Interviewer: The target is the bacterial transcriptional regulator MntR: MVDHAGREDTSAQDMDEANDSSHWREFSHNHLSHSRAHYLMAIDTLRSELGYARTTDVAEMLEVSRGAASMALAQLKKRGWVAEDPNRFLLLTDEGKQITELVSQNFAILSRFFEQVLGVSKEKSVSDACKMEHLMGLETGRRLLWLTDYLLGESGAAAQARKHMKEFKAGPASGLDLDSI

The starting minibinder is: RRREARFLLFRFRQALRFVEREAPINLERGRRFFEHLKGIVESFLPDFSPRERALFERLARAKEAALARR

A model of the two together, with the target as the first chain:
């Protein structure tokens, strides 16, 4: 990357440092990837269970090579999401913790909504939630959580909605399923 | 299937952290999420090794006990 374009490691360099960034740049930029989210989750899980997180443990948990894990973790440290404690074990910074909590929340909300509200199978609900968890913002997730609780609750309106959802008939959509590509 | 089962167990372990944070704020919501996550993992149990199954059962039991103490 840096050896050809002269640009650093971000696509946010469309403009100078002037405070004129547009909503489109923020909208189009997602600094969190599926892979990066999983590294943060692995660190959080390992520290919660063992009290420490080593690069080797992260690599094993995610089933990646130690080299791949080392490179990814270096990038996460550069972004300020991962740091090292005094014993050189991995830890999440405050920002890394917040990101990890958001992604974990998004997965829980999406998987439950897909399965219990939409009636998608458990396997597909997990797969789709995993694909989308790092792309959903905080407000969207909070509103979806509220809606899910409402629709699964005891109100007459919720009961009527659930009754109608059971009438869903799977017709042939357009034939193409992104999972089959 | 083995990779999917191991990945799902990893996701379950991570998602229990969300339940831990949510239950003090809204106990019923915490319980609902826990039961949902548990049910998903249970549907994949045939694909788990004995060690993975034991880990899942230990974690689920501990969380059930923690939620019941509320």

Where do they meet?

Designer: Binder helices 1 and 2 lie against a mostly helical surface, where the target's Met41, Leu62, Phe107 and Ala108 offer nonpolar packing and its Asp44, Glu49 and Glu133 offer negative charge. All structures and binding effects here are calculated, with no experimental measurement behind them.

Interviewer: Each trial mutates the template, the best binder so far. What does p.Arg17Ala do?

Designer: In helix 1, Arg17 forms a salt bridge with target Asp44 and a hydrogen bond with Ser48. The mutant is predicted to bind more weakly. Alanine keeps no steady contact, probably lacking both reach and charge.

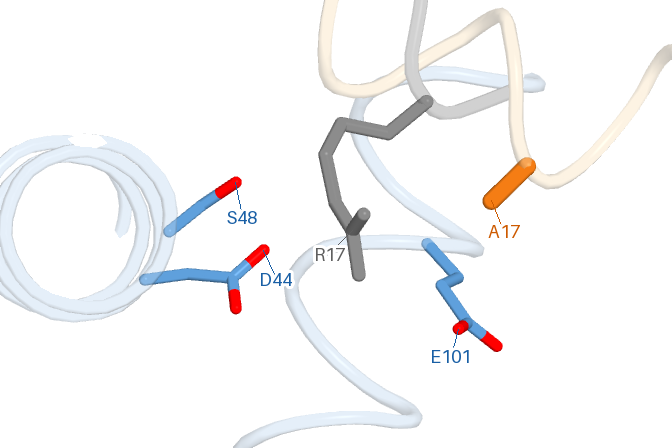
The p.Arg17Ala site with target Asp44, Ser48 and Glu101; close-ups show old side chains gray, new ones orange and target residues blue. Dashes in these pictures mark polar contacts in a single prediction; only those that persist from model to model count as bonds in the text.

Interviewer: And p.Arg13Lys, a turn earlier?

Designer: Arg13 rests on target Thr45 and pairs with Glu49. Predicted binding is weaker. Lysine keeps both partners, but binder Arg17 loses its packing against Ser48, so charge alone may not preserve the local fit.

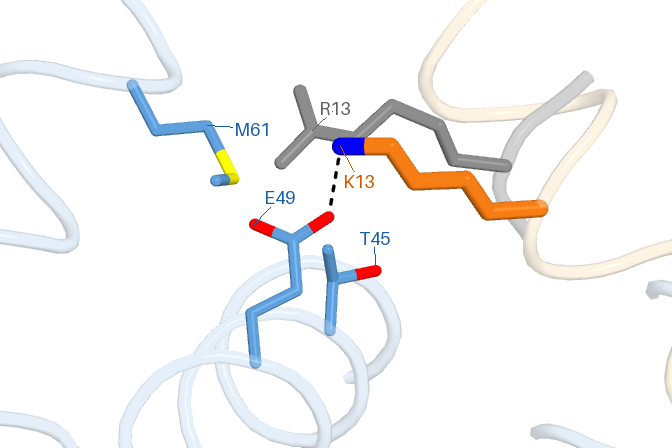
The p.Arg13Lys mutation with target Thr45, Glu49 and Met61.

Interviewer: What about p.Ile40Ala in helix 2?

Designer: Ile40 lies against target Lys122 and Val126. Predicted binding is essentially unchanged, and the template stays. Alanine retains only Lys122, suggesting that the Val126 contact is dispensable.

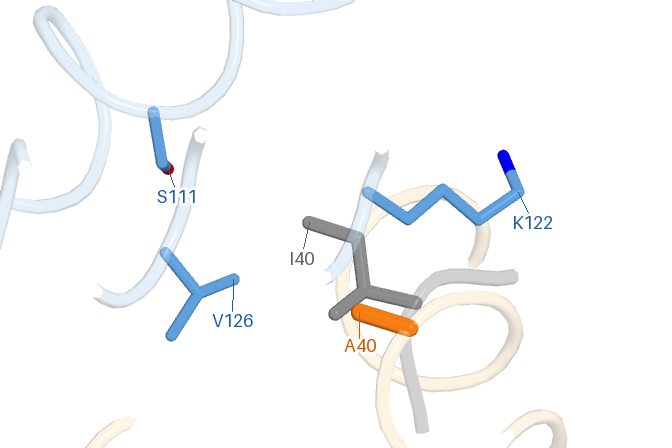
The p.Ile40Ala mutation with target Ser111, Lys122 and Val126.

Interviewer: How do p.Arg11Asp, p.Arg17Met and p.Arg29His fare together?

Designer: These arginines pair with target Glu133, Asp44 and Asp149, respectively. The combination is predicted to destabilize the complex greatly. No reliable pose emerges. Losing positive charge against acidic partners is a plausible cause, but individual blame is unclear.

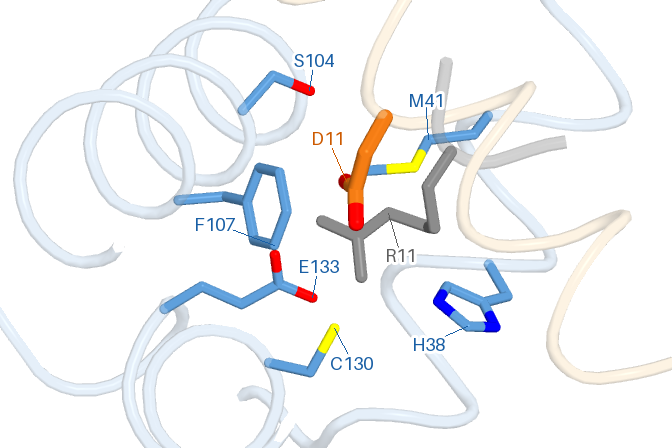
The p.Arg11Asp site with target His38, Met41, Phe107 and Glu133.

Interviewer: What happens with p.Leu55Phe?

Designer: Leu55, in helix 3, has no steady target contact. The mutant is predicted to bind more tightly and becomes the template. Phenylalanine has none either, but binder Ala15 now meets target Phe107, and binder Gln14 and Arg21 gain hydrogen bonds. The effect may be indirect, through how the helices sit.

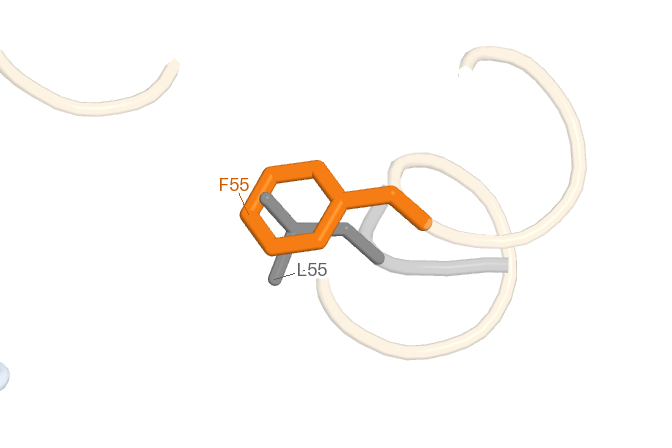
The p.Leu55Phe mutation, with no target residue near enough to draw.

Interviewer: And p.Arg11Tyr?

Designer: Arg11 lies along target Met41, Phe107 and Cys130 and pairs with Glu133. Predicted binding is much weaker. Tyrosine keeps that packing and hydrogen-bonds to His38 and Glu133, but being neutral, it cannot replace the salt bridge, which probably matters more.

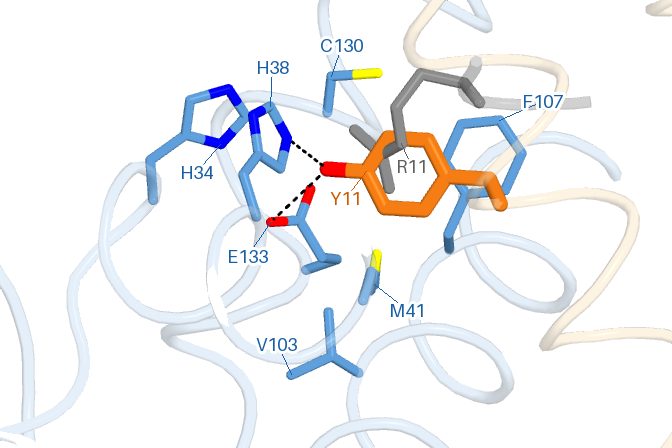
The p.Arg11Tyr mutation with target His38, Met41, Phe107 and Glu133.

Interviewer: What of p.Arg6Lys, p.Ala15Ile and p.Phe44Leu?

Designer: Arg6 pairs with target Glu63, Ala15 touches Phe107, and Phe44 touches Glu123. This variant is predicted to bind far more weakly. Lys6 switches to target Glu49, Ile15 moves to Gln105, and Leu44 loses contact. Any of these could contribute.

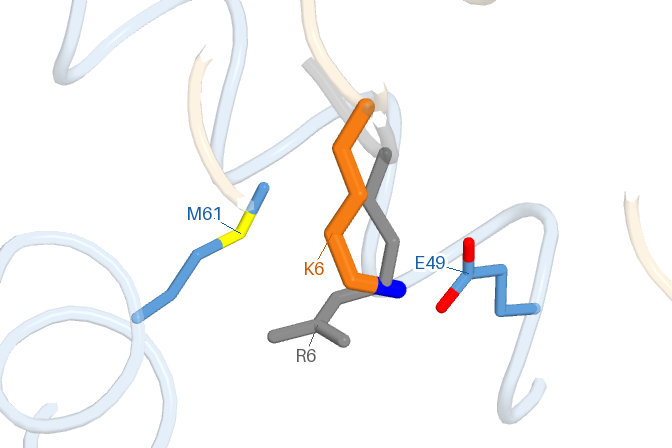
The p.Arg6Lys mutation with target Glu49 and Met61, the old binder laid onto the new pose.

Interviewer: What does p.Phe7Met do?

Designer: Phe7, in helix 1, contacts target His38 and Cys130. The mutation is predicted to destabilize the complex. Methionine keeps only His38; a flexible chain may fill this spot less well than a ring.

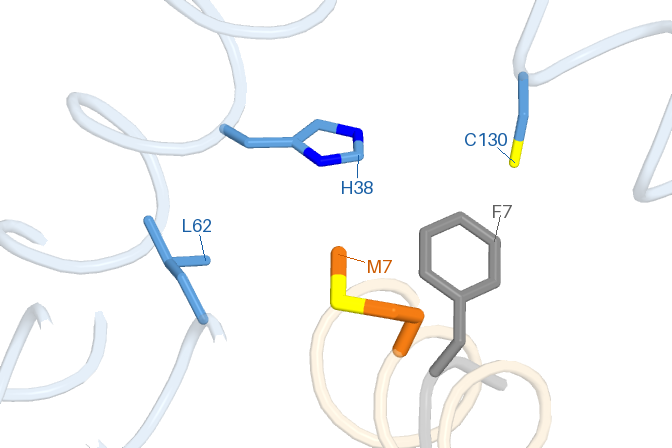
The p.Phe7Met mutation with target His38, Leu62 and Cys130.

Interviewer: Suppose p.Arg11Tyr comes with p.Arg13His?

Designer: The arginines pair with target Glu133 and Glu49. Predicted binding is weaker, though the loss is smaller than with p.Arg11Tyr alone. His13 hydrogen-bonds to target Thr45 and Ser48, perhaps compensating in part.

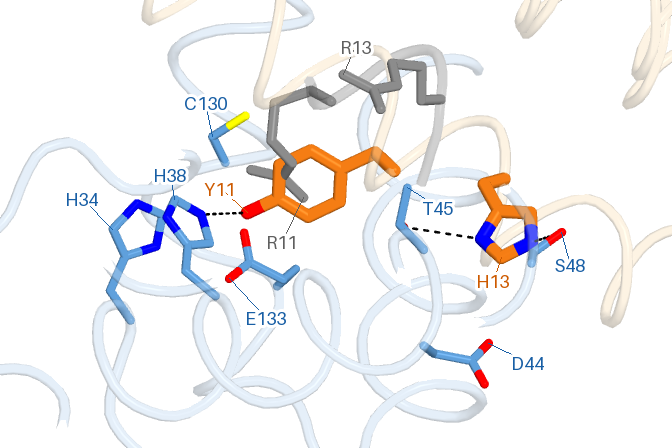
The p.Arg11Tyr and p.Arg13His mutations with target His38, Thr45, Ser48 and Glu133.

Interviewer: And p.Arg11Tyr with p.Gln14Glu?

Designer: Arg11 holds target Glu133, while Gln14 touches Met41 and hydrogen-bonds to Asp44, Thr45 and Ser104. The pair is predicted to destabilize the complex severely. Glu14 puts negative charge beside target Asp44, but the tyrosine alone already incurs a large loss.

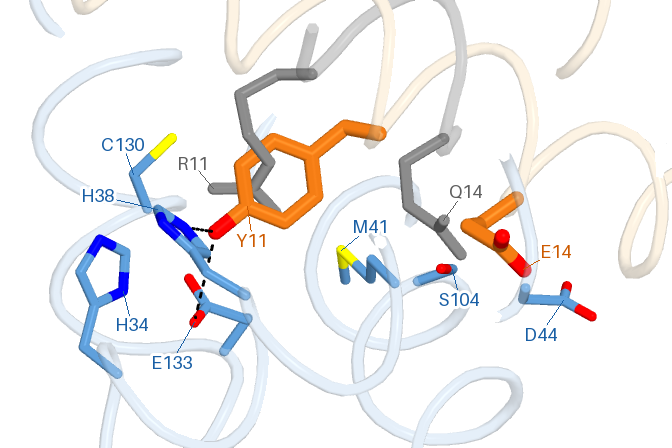
The p.Arg11Tyr and p.Gln14Glu mutations with target Met41, Asp44 and Glu133.

Interviewer: How about p.Phe7Met, p.Arg11Tyr and p.Arg17Lys?

Designer: Their original partners include target Cys130, Glu133 and Asp44, respectively. Predicted binding is far weaker. Lys17 keeps the Asp44 bridge but leaves Ser48. The other mutations are each unfavorable alone, so the lysine is hard to judge.

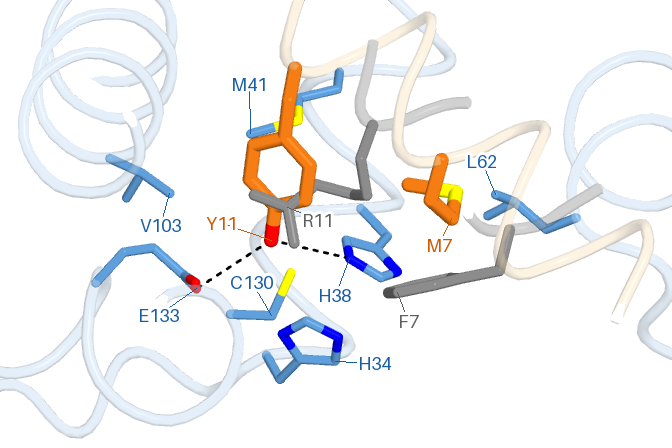
The p.Arg11Tyr and p.Phe7Met mutations with target His38, Leu62, Cys130 and Glu133.

Interviewer: What if p.Phe7Met accompanies p.Phe10Ile?

Designer: Phe7 meets target His38 and Cys130; Phe10 spans His38, Met41, Ala42, Met61 and Leu62. Predicted binding stays about level, so the template stands. Ile10 keeps the target methionines, while Met7 reaches Leu62. Isoleucine apparently offsets the cost of p.Phe7Met, perhaps by making room.

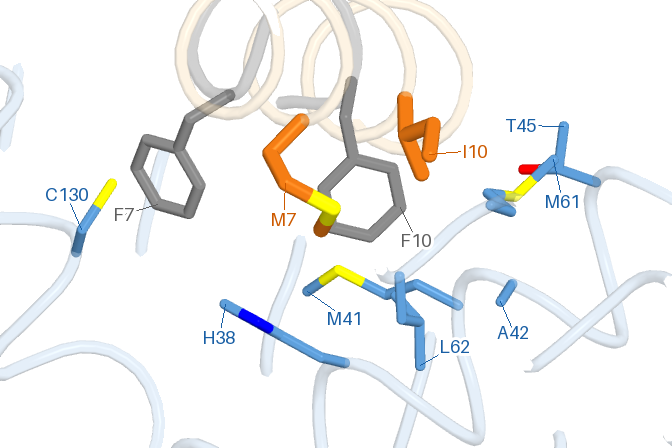
The p.Phe10Ile and p.Phe7Met mutations with target His38, Met41, Met61 and Leu62.

Interviewer: What about p.Pro24Arg with p.Arg32Ala?

Designer: Pro24 has no steady target contact. Arg32, in helix 2, pairs with target Asp149 but sits against the positive Arg112. Together the mutations are predicted to stabilize the complex, and both enter the template. Arg24 makes no steady contact, and Ala32 only grazes Arg112. Relieved repulsion could explain it, though neither mutation is tested alone.

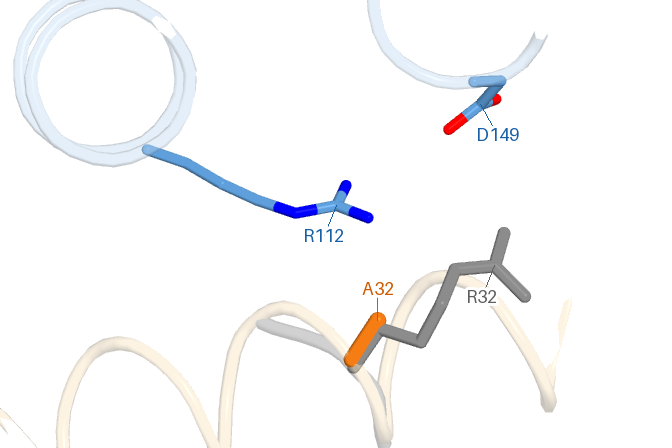
The p.Arg32Ala mutation with target Arg112 and Asp149.

Interviewer: And p.Gln14Glu by itself?

Designer: Gln14 now touches target Met41 and hydrogen-bonds to Asp44 and Ser104. The mutant is predicted to bind much more weakly. Its placement is uncertain, so there are no dependable contacts to read. Repulsion from Asp44 may be responsible in this template.

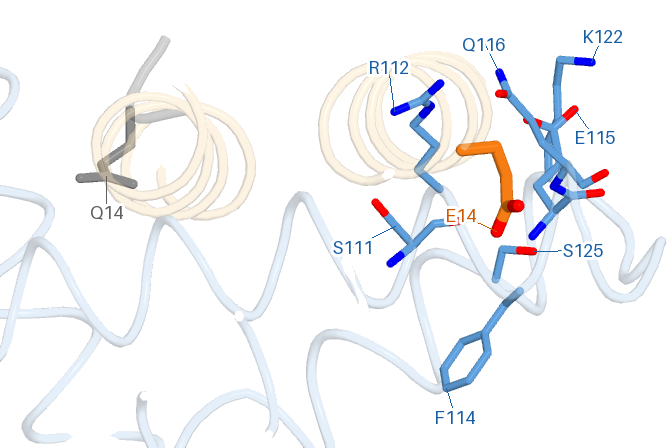
The p.Gln14Glu variant laid onto the earlier pose, with target Ser111, Arg112, Glu115 and Lys122.

Interviewer: How do p.Phe18Trp, p.Phe33Trp and p.Phe44Asn do?

Designer: Phe18 touches target Gln105 and Ala108; Phe33 covers Ala108, Ile109, Arg112 and Leu145; Phe44 meets Glu123. Predicted binding hardly changes, and the template stays. The tryptophans reach further, with Trp33 hydrogen-bonding to target Asp149, but Asn44 loses contact and the pose shifts. Gains and losses may cancel.

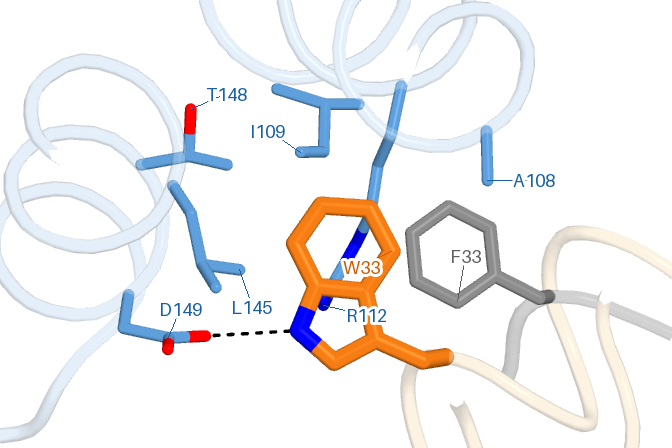
The p.Phe33Trp mutation with target Ala108, Ile109, Arg112, Leu145 and Asp149.

Interviewer: And p.Arg17Gln, p.Arg21Met and p.Glu22Pro?

Designer: Arg17 pairs with target Asp44, Arg21 touches Glu101, and Glu22 pairs with Arg142. The set is predicted to destabilize the complex sharply. The binder shifts, and the replacements make glancing contact at most. Lost salt bridges could be responsible, as could proline disrupting helix 1.

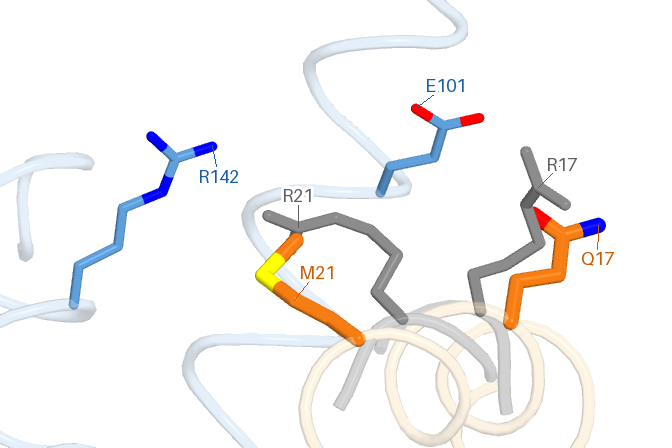
The p.Arg17Gln and p.Arg21Met mutations with target Glu101 and Arg142, the old binder laid onto the new pose.

Interviewer: What comes of p.Phe10Ile, p.Gln14Glu and p.Arg29Ser?

Designer: Phe10 covers the target's Met41 and Met61 patch, Gln14 bonds to Asp44 and Ser104, and Arg29 pairs with Asp149 near the positive Arg142. Predicted binding is stronger, making this the template. Ile10 keeps both methionines, Glu14 hydrogen-bonds to target Thr45 despite nearby Asp44, and Ser29 bonds to Asp149 without repelling Arg142. Glutamate's effect apparently depends on its company, and no single mutation can take the credit.

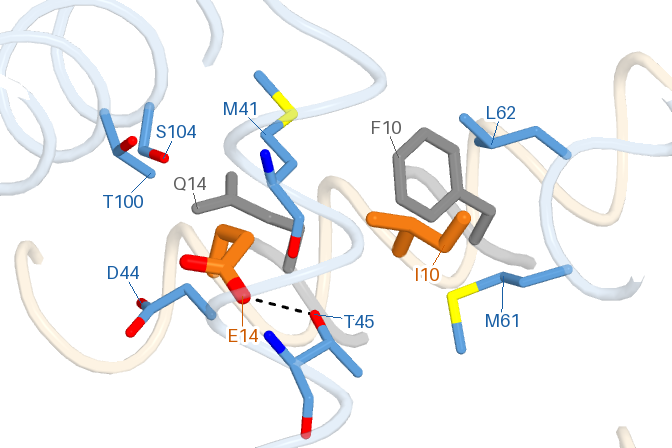
The p.Gln14Glu and p.Phe10Ile mutations with target Met41, Asp44, Thr45 and Met61.

Interviewer: What about p.Arg11Tyr, p.Arg13His and p.Gly39Ser?

Designer: The arginines pair with target Glu133 and Glu49, while Gly39 brushes Lys122. This variant is predicted to bind far more weakly. Both salt bridges go, Ser39 makes no steady contact, and the pose shifts, costing binder Glu14 its bonds to target Thr45. Lost charge pairing is again a likely cause.

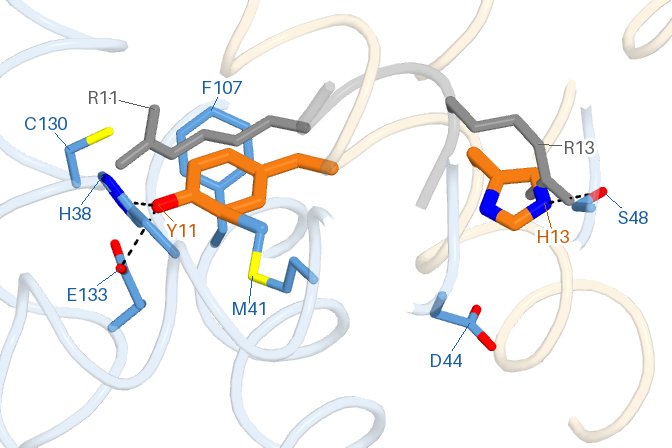
The p.Arg11Tyr and p.Arg13His mutations with target His38, Asp44, Ser48 and Glu133.

Interviewer: Which design comes out best?

Designer: The one carrying p.Phe10Ile, p.Gln14Glu, p.Pro24Arg, p.Arg29Ser, p.Arg32Ala and p.Leu55Phe. It has a confidently modelled interface and is predicted to bind far more tightly than the starting design.

Its sequence is: RRREARFLLIRFREALRFVEREARINLESGRAFFEHLKGIVESFLPDFSPRERAFFERLARAKEAALARR

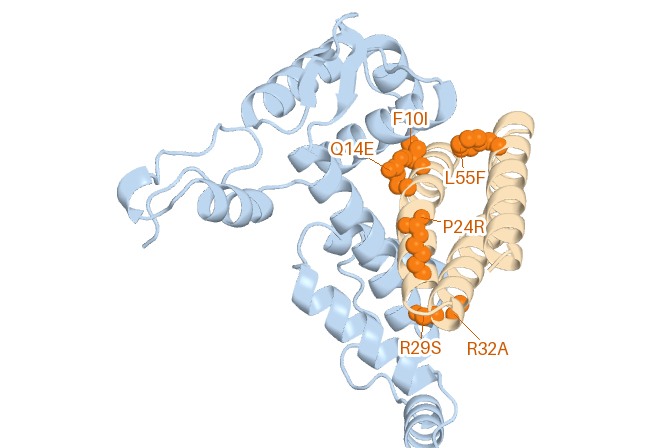
The final complex, with the target pale blue, the binder pale orange and changed side chains as orange spheres.

Interviewer: What does this target want from a binder?

Designer: The predictions favor arginines at binder positions 11, 13 and 17, facing target Glu133, Glu49 and Asp44. They favor nonpolar packing alongside: phenylalanine at 7 by target His38, and isoleucine or phenylalanine at 10 against Met41 and Met61. Aromatic residues at 18 and 33 cover the target's Ala108 and Leu145 region, and phenylalanine at 55 helps, possibly indirectly. Small neutral residues at 29 and 32 appear to suit the neighborhood of target Arg142 and Arg112, though that evidence comes from combinations.

The predictions disfavor replacing Arg11, even with a well-packed tyrosine, trimming Arg17 to alanine, or swapping Arg13 for lysine. Glutamate at 14 is best avoided on its own; it is favored only together with Ile10 and Ser29.